Student: Which surface of the target does this binder cover? The target is cysteine dioxygenase from Stentor coeruleus, and the design is a 91-residue minibinder.

Target sequence: MKESALGKLIRLCMSITNDESLLTEFEKEIEQNKNYPALKTMIASQIKSTNIISLGFDPSILSIFFYPKTITEIDLYSAPTLGIKCFFMSKGTIFPIHDHPNRVIVTGVLHGTIKYLSLNKTDDPEVMTQVNKGTGRKGKIMFSSLYNQNVHSILALENSIIIDIFMHNVNDMGCYYKVIKKIGKKYIVAVNHHVHFLTRSFKSFDCDCTKNDYLQF

Starting binder sequence: MLRRVYRSRRRVGDNTVIGEVYTAGRKIYAVVGLLQRHADGTVTFDAVLKSAPAKDPNRPLTRREIRRNLQAAGDELKKYVPPEVHDLLRF

The two are predicted to dock like this:
Amino acid sequence: MKESALGKLIRLCMSITNDESLLTEFEKEIEQNKNYPALKTMIASQIKSTNIISLGFDPSILSIFFYPKTITEIDLYSAPTLGIKCFFMSKGTIFPIHDHPNRVIVTGVLHGTIKYLSLNKTDDPEVMTQVNKGTGRKGKIMFSSLYNQNVHSILALENSIIIDIFMHNVNDMGCYYKVIKKIGKKYIVAVNHHVHFLTRSFKSFDCDCTKNDYLQF
Amino acid sequence: MLRRVYRSRRRVGDNTVIGEVYTAGRKIYAVVGLLQRHADGTVTFDAVLKSAPAKDPNRPLTRREIRRNLQAAGDELKKYVPPEVHDLLRF
């Protein structure tokens, strides 16, 4: 049986998201920085063995997805408890500061270089705290839950490709925020009802290449 | 080498249909996208990409071949958009 890297990733993620005990343990690994984070390690390993070709993309057509000033979203897998998307971020594009309703989010850099900012919500809905910031290249993986790094922003320093895995509430929308004031690591924010950034959503892509490409999830 | 050999843009009211055909090596790629302005003011862009083998990668595609590939992508996009816009996806 030939199973693609995307198929292996889907099967692993489905085994976690559909098992409440495993998903709860995964949330704990993310929120408590456990010494032996088995679930984080398994998913990270599977993502690191993933590349553009193993996701089913023909490298010769990638320029179709790097559209000027635009983030191109590609649905790789969609189910009630699991979503997997690939984002082609043209150089200079920004995913604005936003939160997520999902229980777990895993973000991996597949290509290029990004700058990232991660914030935690506080008891005051107008105040968030910076908990992580940096740059990442291929192999960088970030984990978020409802209570750790739930708010983030990403800037593409060059044409970049990221993979996002969403566990639970996959069709729900989060909120976008604007920064009113920054004092050290404290961010005073407000909901941004009129956020502007350009996206394109590819609902399906099909490479009629070989039989093993037939299962491009 | 990826080459765009066809592009069209057709606006009908609040909808814009984009069709593109590319060649790369032994493959033909068709992109059909629908840009919609909704009543609540939101704007969406939904697209599909479909491929097919190229019989002769060194010969230009005919109009019939271009239309056939666009229609295949258009038919696939119908799975993701409301029936009232399906007539716009005719090529």

Tutor: It covers a target strand and the following loop, roughly Arg200 to Asp208, plus a hydrophobic patch around Ile61 and Ile64. The binder's fourth strand runs along the first stretch, making backbone hydrogen bonds, while its second and third strands reach the patch. All structures and binding outcomes here are computed predictions, not measurements.

Student: What does p.Tyr22Ile do to the binder?

Tutor: Tyr22, on the second strand, rests against target Ile64. Predicted binding is about the same, so the starting sequence remains the working design. Isoleucine meets that residue too, although binder Leu2 loses touch with it. An aromatic ring seems optional here.

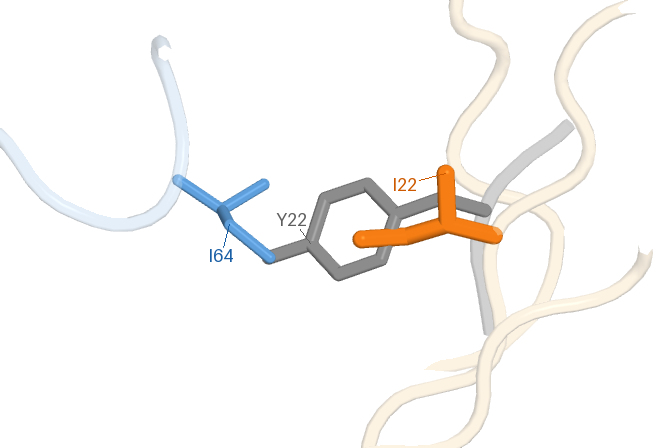
Binder edit p.Tyr22Ile beside target Ile64, with the old side chain gray, the new one orange and the target blue. The close-ups each come from a single predicted structure, whose polar contacts are dashed; the description keeps to bonds found in a majority of the models.

Student: And p.Lys27Ser + p.Lys50Tyr + p.Glu76Leu?

Tutor: Lys27 grazes target Cys207 and Asp208, Lys50 forms a salt bridge with target Asp206, and Glu76, on the first helix, hydrogen-bonds to target Ser204. The step is predicted to weaken binding and is dropped. Ser27 and Tyr50 find no stable partner, and Leu76 only brushes Ser204. Binder Arg7 gains a hydrogen bond to target Tyr67, while binder Leu49 leaves target Ile61. Losing the polar links may be the cost, but no edit is isolated.

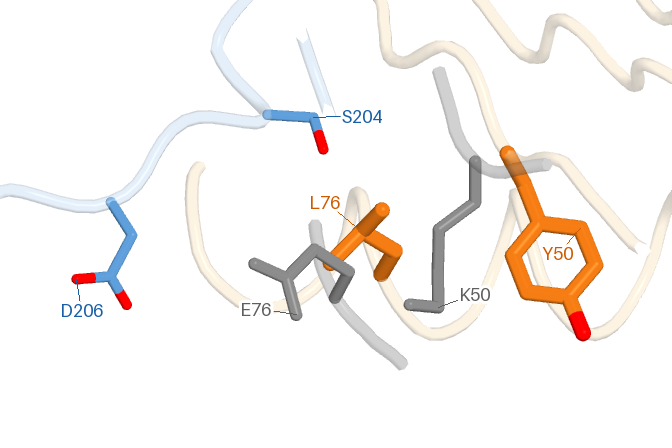
Edits p.Glu76Leu + p.Lys50Tyr with target Ser204 and Asp206.

Student: What about p.Asp46Asn + p.Lys50Ile + p.Glu76Gln?

Tutor: Asp46 pairs its charge with target Lys203, Lys50 does so with target Asp206, and Glu76 bonds to target Ser204. The predicted effect is neutral, and the working design stands. Both salt bridges go, though Asn46 still touches Lys203, and Gln76 keeps the hydrogen bond through its amide. This suggests the bridges are dispensable, and that losing the one from Lys50 does not alone explain the previous step.

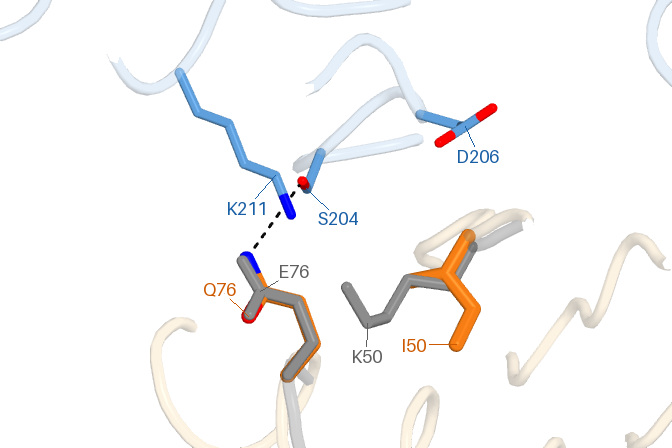
Edits p.Glu76Gln + p.Lys50Ile with target Ser204, Asp206 and Lys211.

Student: How does p.Phe45Val + p.Ala47Thr + p.Tyr80Glu fare?

Tutor: On the pairing strand, Phe45 lies against target Arg200 and Ala47 against target Phe202. From the first helix, Tyr80 covers target Lys203 and Ser204. Predicted binding is weaker, so these edits are left behind. Val45 and Thr47 preserve the strand contacts, but Glu80 reaches only Lys203, and binder Glu76 loses its bond to Ser204. Again binder Arg7 gains target Tyr67 and binder Leu49 loses target Ile61. A looser hold on the target loop is one possible cause.

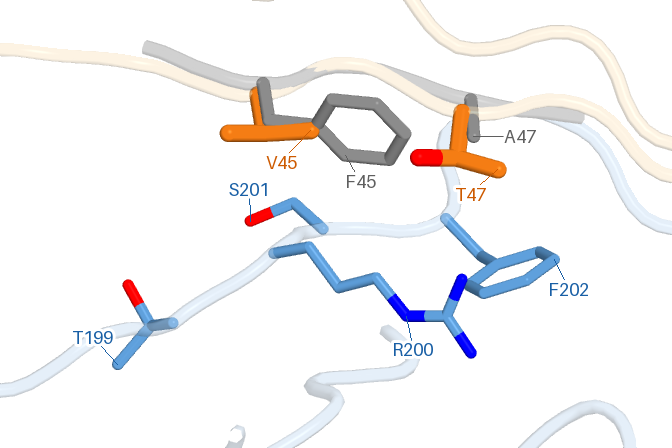
Edits p.Ala47Thr + p.Phe45Val with target Thr199, Arg200, Ser201 and Phe202.

Student: What happens with p.Ala52Met?

Tutor: Ala52, on the fourth strand, has only glancing contact with target Asp208. Predicted binding is essentially unchanged, and the edit is not kept. Methionine makes no lasting contact, so this edge probably offers a longer hydrophobic chain nothing to settle against.

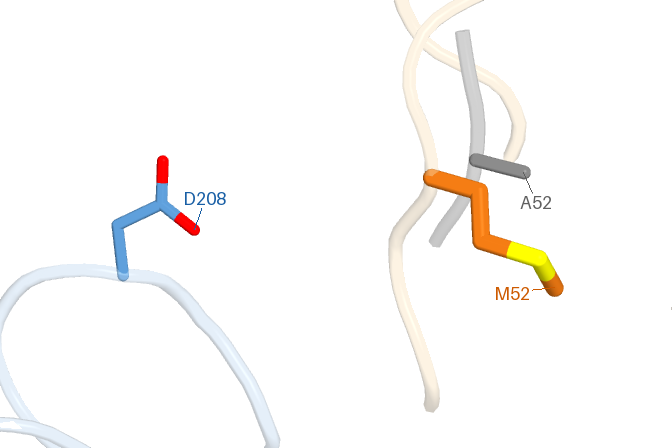
Edit p.Ala52Met with target Asp208.

Student: And p.Ala24Arg + p.Lys55Thr + p.Asp75Asn?

Tutor: Ala24, on the second strand, hardly reaches target Ser60. Lys55 in a loop and Asp75 on the first helix have no regular target partner. The predicted effect is positive, and this becomes the working design. Arg24 lies against Ser60 and hydrogen-bonds to it, while the other two stay off the interface. Binder Phe45 adds target Tyr67 and Leu198, and binder Arg7 bonds to Tyr67. In exchange, binder Tyr29 loses its bond to target Asp58, and binder Leu49 leaves target Ile61 and Ile64. Arginine's reach and polar tip are a plausible explanation, although the three edits are not separated.

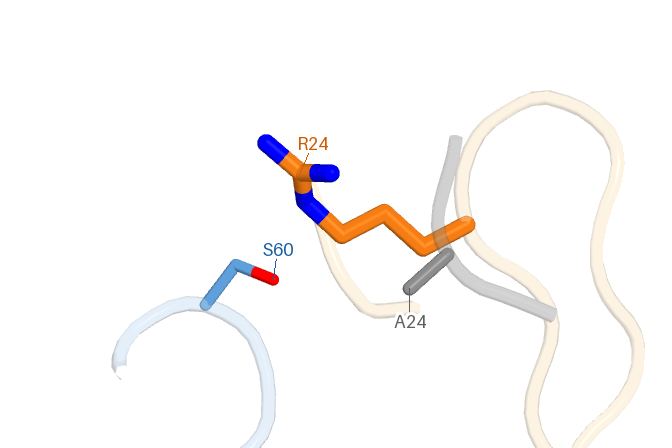
Edit p.Ala24Arg with target Ser60.

Student: What comes of p.Ile18Gln + p.Val31Leu + p.Glu76Met?

Tutor: Ile18 skims target Tyr67, Val31 on the third strand meets target Phe202, and Glu76 now simply rests on target Ser204. The step is predicted to weaken binding greatly and is discarded. Gln18 loses its contact, while Leu31 and Met76 keep theirs. Binder Ser51 gains a backbone bond to target Asp206, but binder Phe45 loses target Tyr67 and Leu198, and binder Ala47 loses target Arg200. The larger leucine may displace the neighbouring strand, though either other edit could contribute.

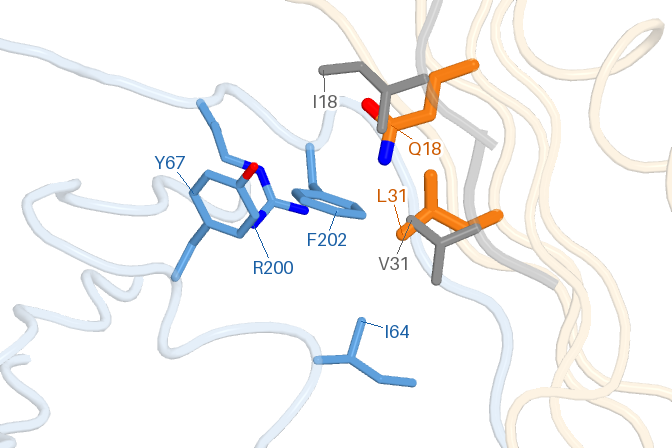
Edits p.Val31Leu + p.Ile18Gln with target Ile64, Tyr67, Arg200 and Phe202.

Student: What about p.Glu84Asp?

Tutor: Glu84 sits on the second helix, clear of the target. Predicted binding stays about level, and the working design keeps glutamate. Aspartate makes no contact either, as one might expect from the same charge on a shorter chain.

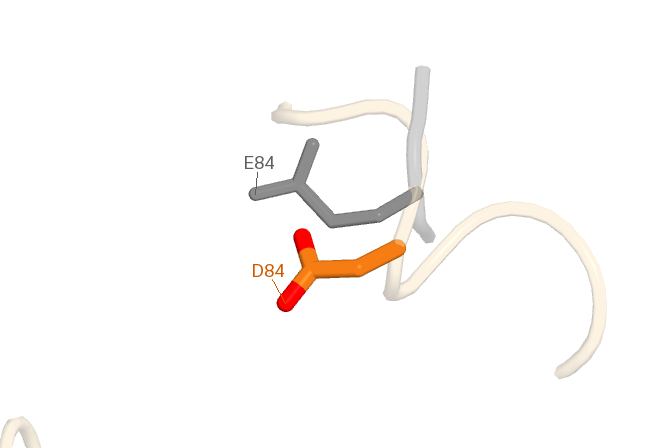
Edit p.Glu84Asp, with no target residue near enough to draw.

Student: And p.Val48Tyr?

Tutor: Val48, midway along the pairing strand, touches target Ser204. The predicted effect is strongly negative, so valine stays. Tyrosine still meets Ser204, but binder Arg7 loses its bond to target Tyr67, and binder Phe45 parts from target Tyr67 and Leu198. The ring probably needs more room than this site has, shifting the binder at the expense of contacts elsewhere.

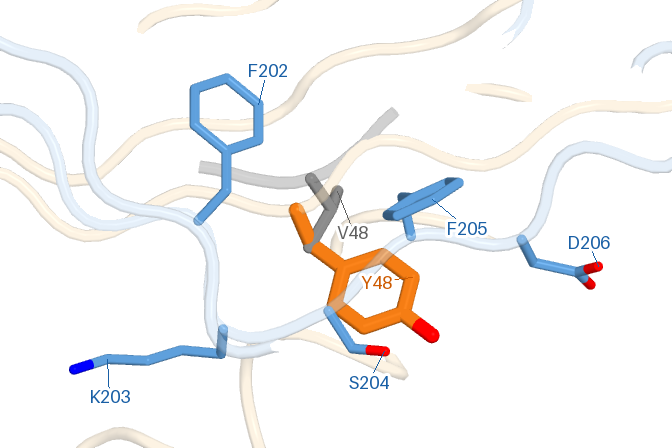
Edit p.Val48Tyr with target Phe202 through Asp206.

Student: How does p.Tyr22Phe + p.Gly33Ser + p.Glu84Asp turn out?

Tutor: Tyr22 leans on target Ile64, while Gly33, on the third strand, and Glu84 have no consistent contact. Predicted binding is stronger, and all three edits enter the working design. Phe22 keeps Ile64, Ser33 just reaches target Arg200, and binder Phe45 adds target Thr199. Asp84 remains distant and is neutral alone, so the gain more likely comes from removing a hydroxyl near the hydrophobic patch, adding one near the arginine, or both.

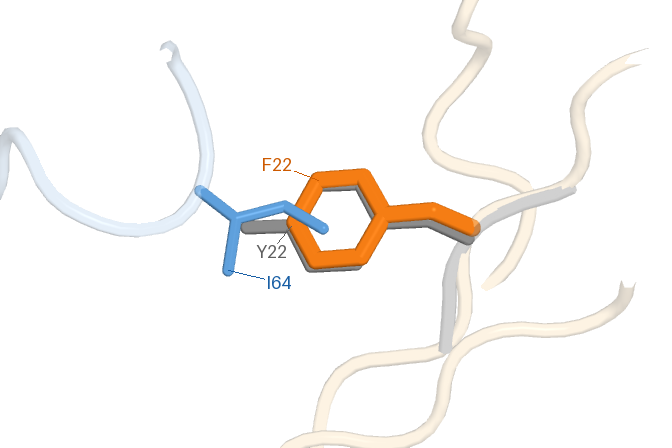
Edit p.Tyr22Phe with target Ile64.

Student: What does p.Ala47Tyr do?

Tutor: Ala47 nestles against target Arg200 and Phe202, with backbone bonds to target Ser201 and Lys203. Predicted binding is much weaker, and alanine is retained. Tyrosine keeps those bonds and even reaches target Phe65 and Thr72, with binder Leu49 also meeting Phe65. However, binder Val31 loses target Phe202. The extra contacts may reflect crowding, with the ring wedged into a space better suited to a methyl group.

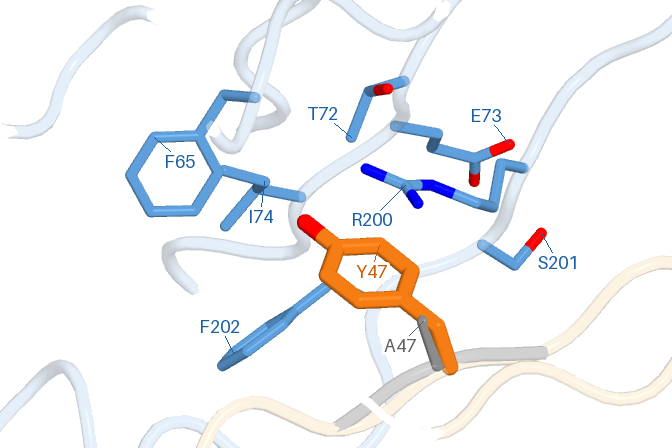
Edit p.Ala47Tyr with target residues including Phe65, Thr72, Arg200 and Phe202.

Student: And p.Val31Ile + p.Asp46Gln + p.Val48Arg?

Tutor: Val31 contacts target Phe202, Asp46 has its salt bridge to target Lys203, and Val48 touches target Ser204. The predicted effect is large and negative, so none is adopted. Ile31 adds target Ile64, Gln46 makes only faint contacts, and Arg48 trades Ser204 for a salt bridge with target Asp206. Binder Ala47 loses its backbone bond to Lys203, and binder Arg7 and Tyr29 lose target Tyr67 and Ile64, respectively. Bulk at position 48 may again disturb the fit, though it is not isolated here.

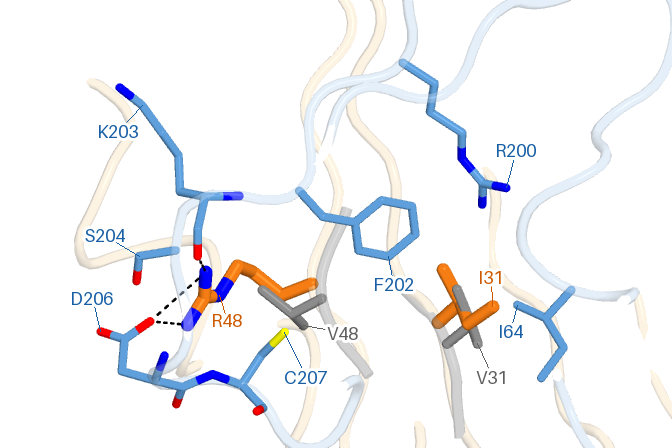
Edits p.Val48Arg + p.Val31Ile with target residues including Ile64, Phe202, Ser204 and Asp206.

Student: What about p.Ser33Val + p.Lys50Gln + p.Glu76Ser?

Tutor: Ser33 lightly touches target Arg200, Lys50 now only grazes target Asp206, and Glu76 both contacts and hydrogen-bonds to target Ser204. This is predicted to weaken binding sharply and is set aside. Val33 stays marginal, Gln50 has no stable partner, Ser76 scarcely reaches Ser204, and binder Phe45 loses target Tyr67. Serine may be too short to span the gap from the helix, and losing the hydroxyl at position 33 could also matter.

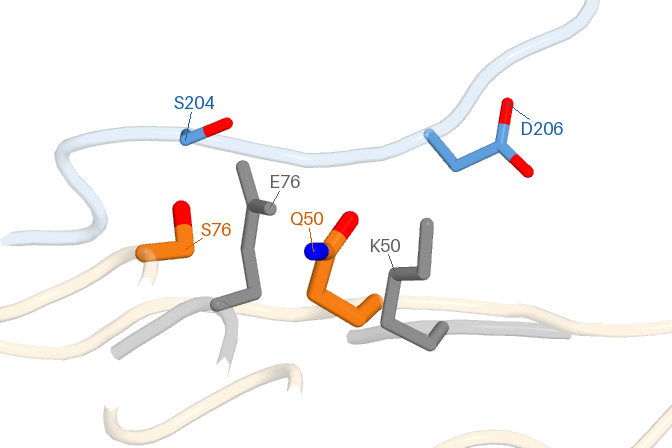
Edits p.Glu76Ser + p.Lys50Gln with target Ser204 and Asp206.

Student: What happens with p.Leu49Ser?

Tutor: Leu49 lies against target Phe202 and Phe205, with backbone bonds to target Ser204 and Asp206. The edit is predicted to strengthen binding and joins the working design. Serine keeps only the Phe202 contact and the Ser204 bond. Binder Leu2 and Tyr29 leave target Ile64, and binder Asp46 loses its salt bridge. Yet binder Ile18 now settles on target Tyr67, and binder Ser33 hydrogen-bonds to target Arg200. A smaller residue may let the sheet seat differently, but the contacts do not fully explain the gain.

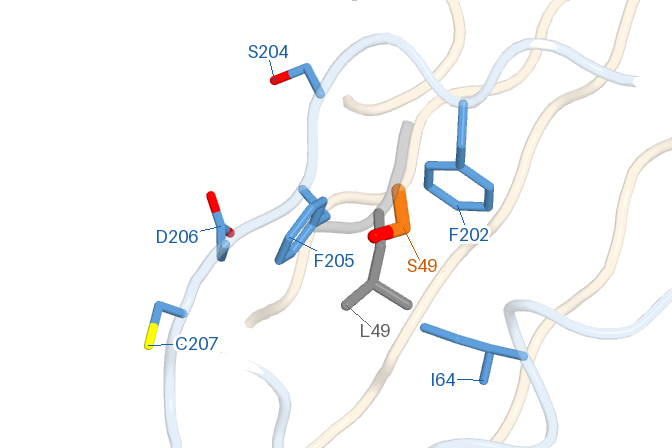
Edit p.Leu49Ser with target residues including Phe202, Ser204, Phe205 and Asp206.

Student: And p.Glu20Trp + p.Arg24Lys + p.Ala47Tyr?

Tutor: Glu20, on the second strand, touches target Tyr67, Arg24 bonds to target Ser60, and Ala47 fits against target Arg200 and Phe202. Predicted binding is far weaker, and the working design is unchanged. The variant cannot be placed reliably on the target, so its contacts are unknown. Tyr47 is a likely contributor, given its effect alone.

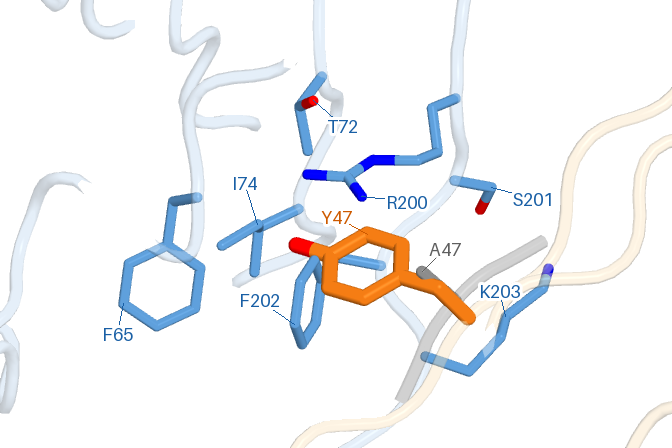
Edit p.Ala47Tyr, overlaid on the earlier design's pose, with target residues including Phe65, Thr72, Arg200 and Phe202.

Student: Which design is best overall?

Tutor: The one carrying p.Tyr22Phe + p.Ala24Arg + p.Gly33Ser + p.Leu49Ser + p.Lys55Thr + p.Asp75Asn + p.Glu84Asp. Its predicted binding is far stronger than at the start, and its interface is modelled with confidence.

Final binder sequence: MLRRVYRSRRRVGDNTVIGEVFTRGRKIYAVVSLLQRHADGTVTFDAVSKSAPATDPNRPLTRREIRRNLQAAGNELKKYVPPDVHDLLRF

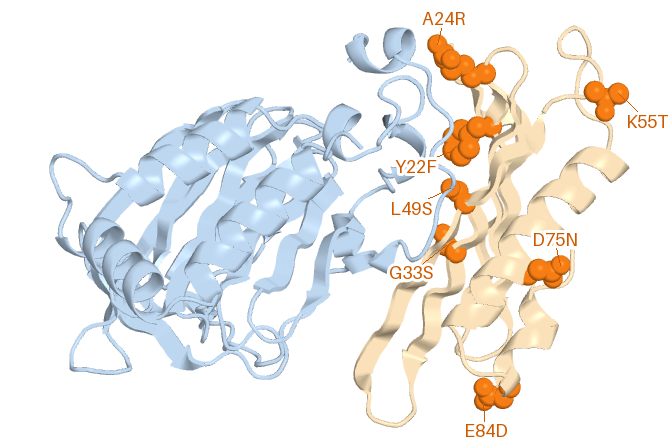
The final complex, with the target pale blue, the binder pale orange and side chains that differ from the start as orange spheres.

Student: So what does this target want from a binder?

Tutor: The predictions favor a binder strand, positions 45 to 51, hydrogen-bonded along target Ser201 to Asp206, with compact side chains in its middle: Ala47, Val48 and Ser49. At one end, binder Phe45 spreads its ring over target Tyr67, Thr70 and Leu198 to Arg200.

Around that strand, they favor hydrophobic binder residues at 22 and 31, facing target Ile64 and Phe202, and Tyr80 over target Lys203 and Ser204. The favored polar partners are Arg24 for target Ser60, Ser33 for target Arg200, and glutamate or glutamine at 76 for target Ser204. These preferences come mostly from combined edits and are less certain.

The salt bridges from binder positions 46 and 50 appear negotiable. The clearest thing to avoid is bulk at 47 or 48, where a tyrosine alone greatly weakens predicted binding, even when it touches more of the target.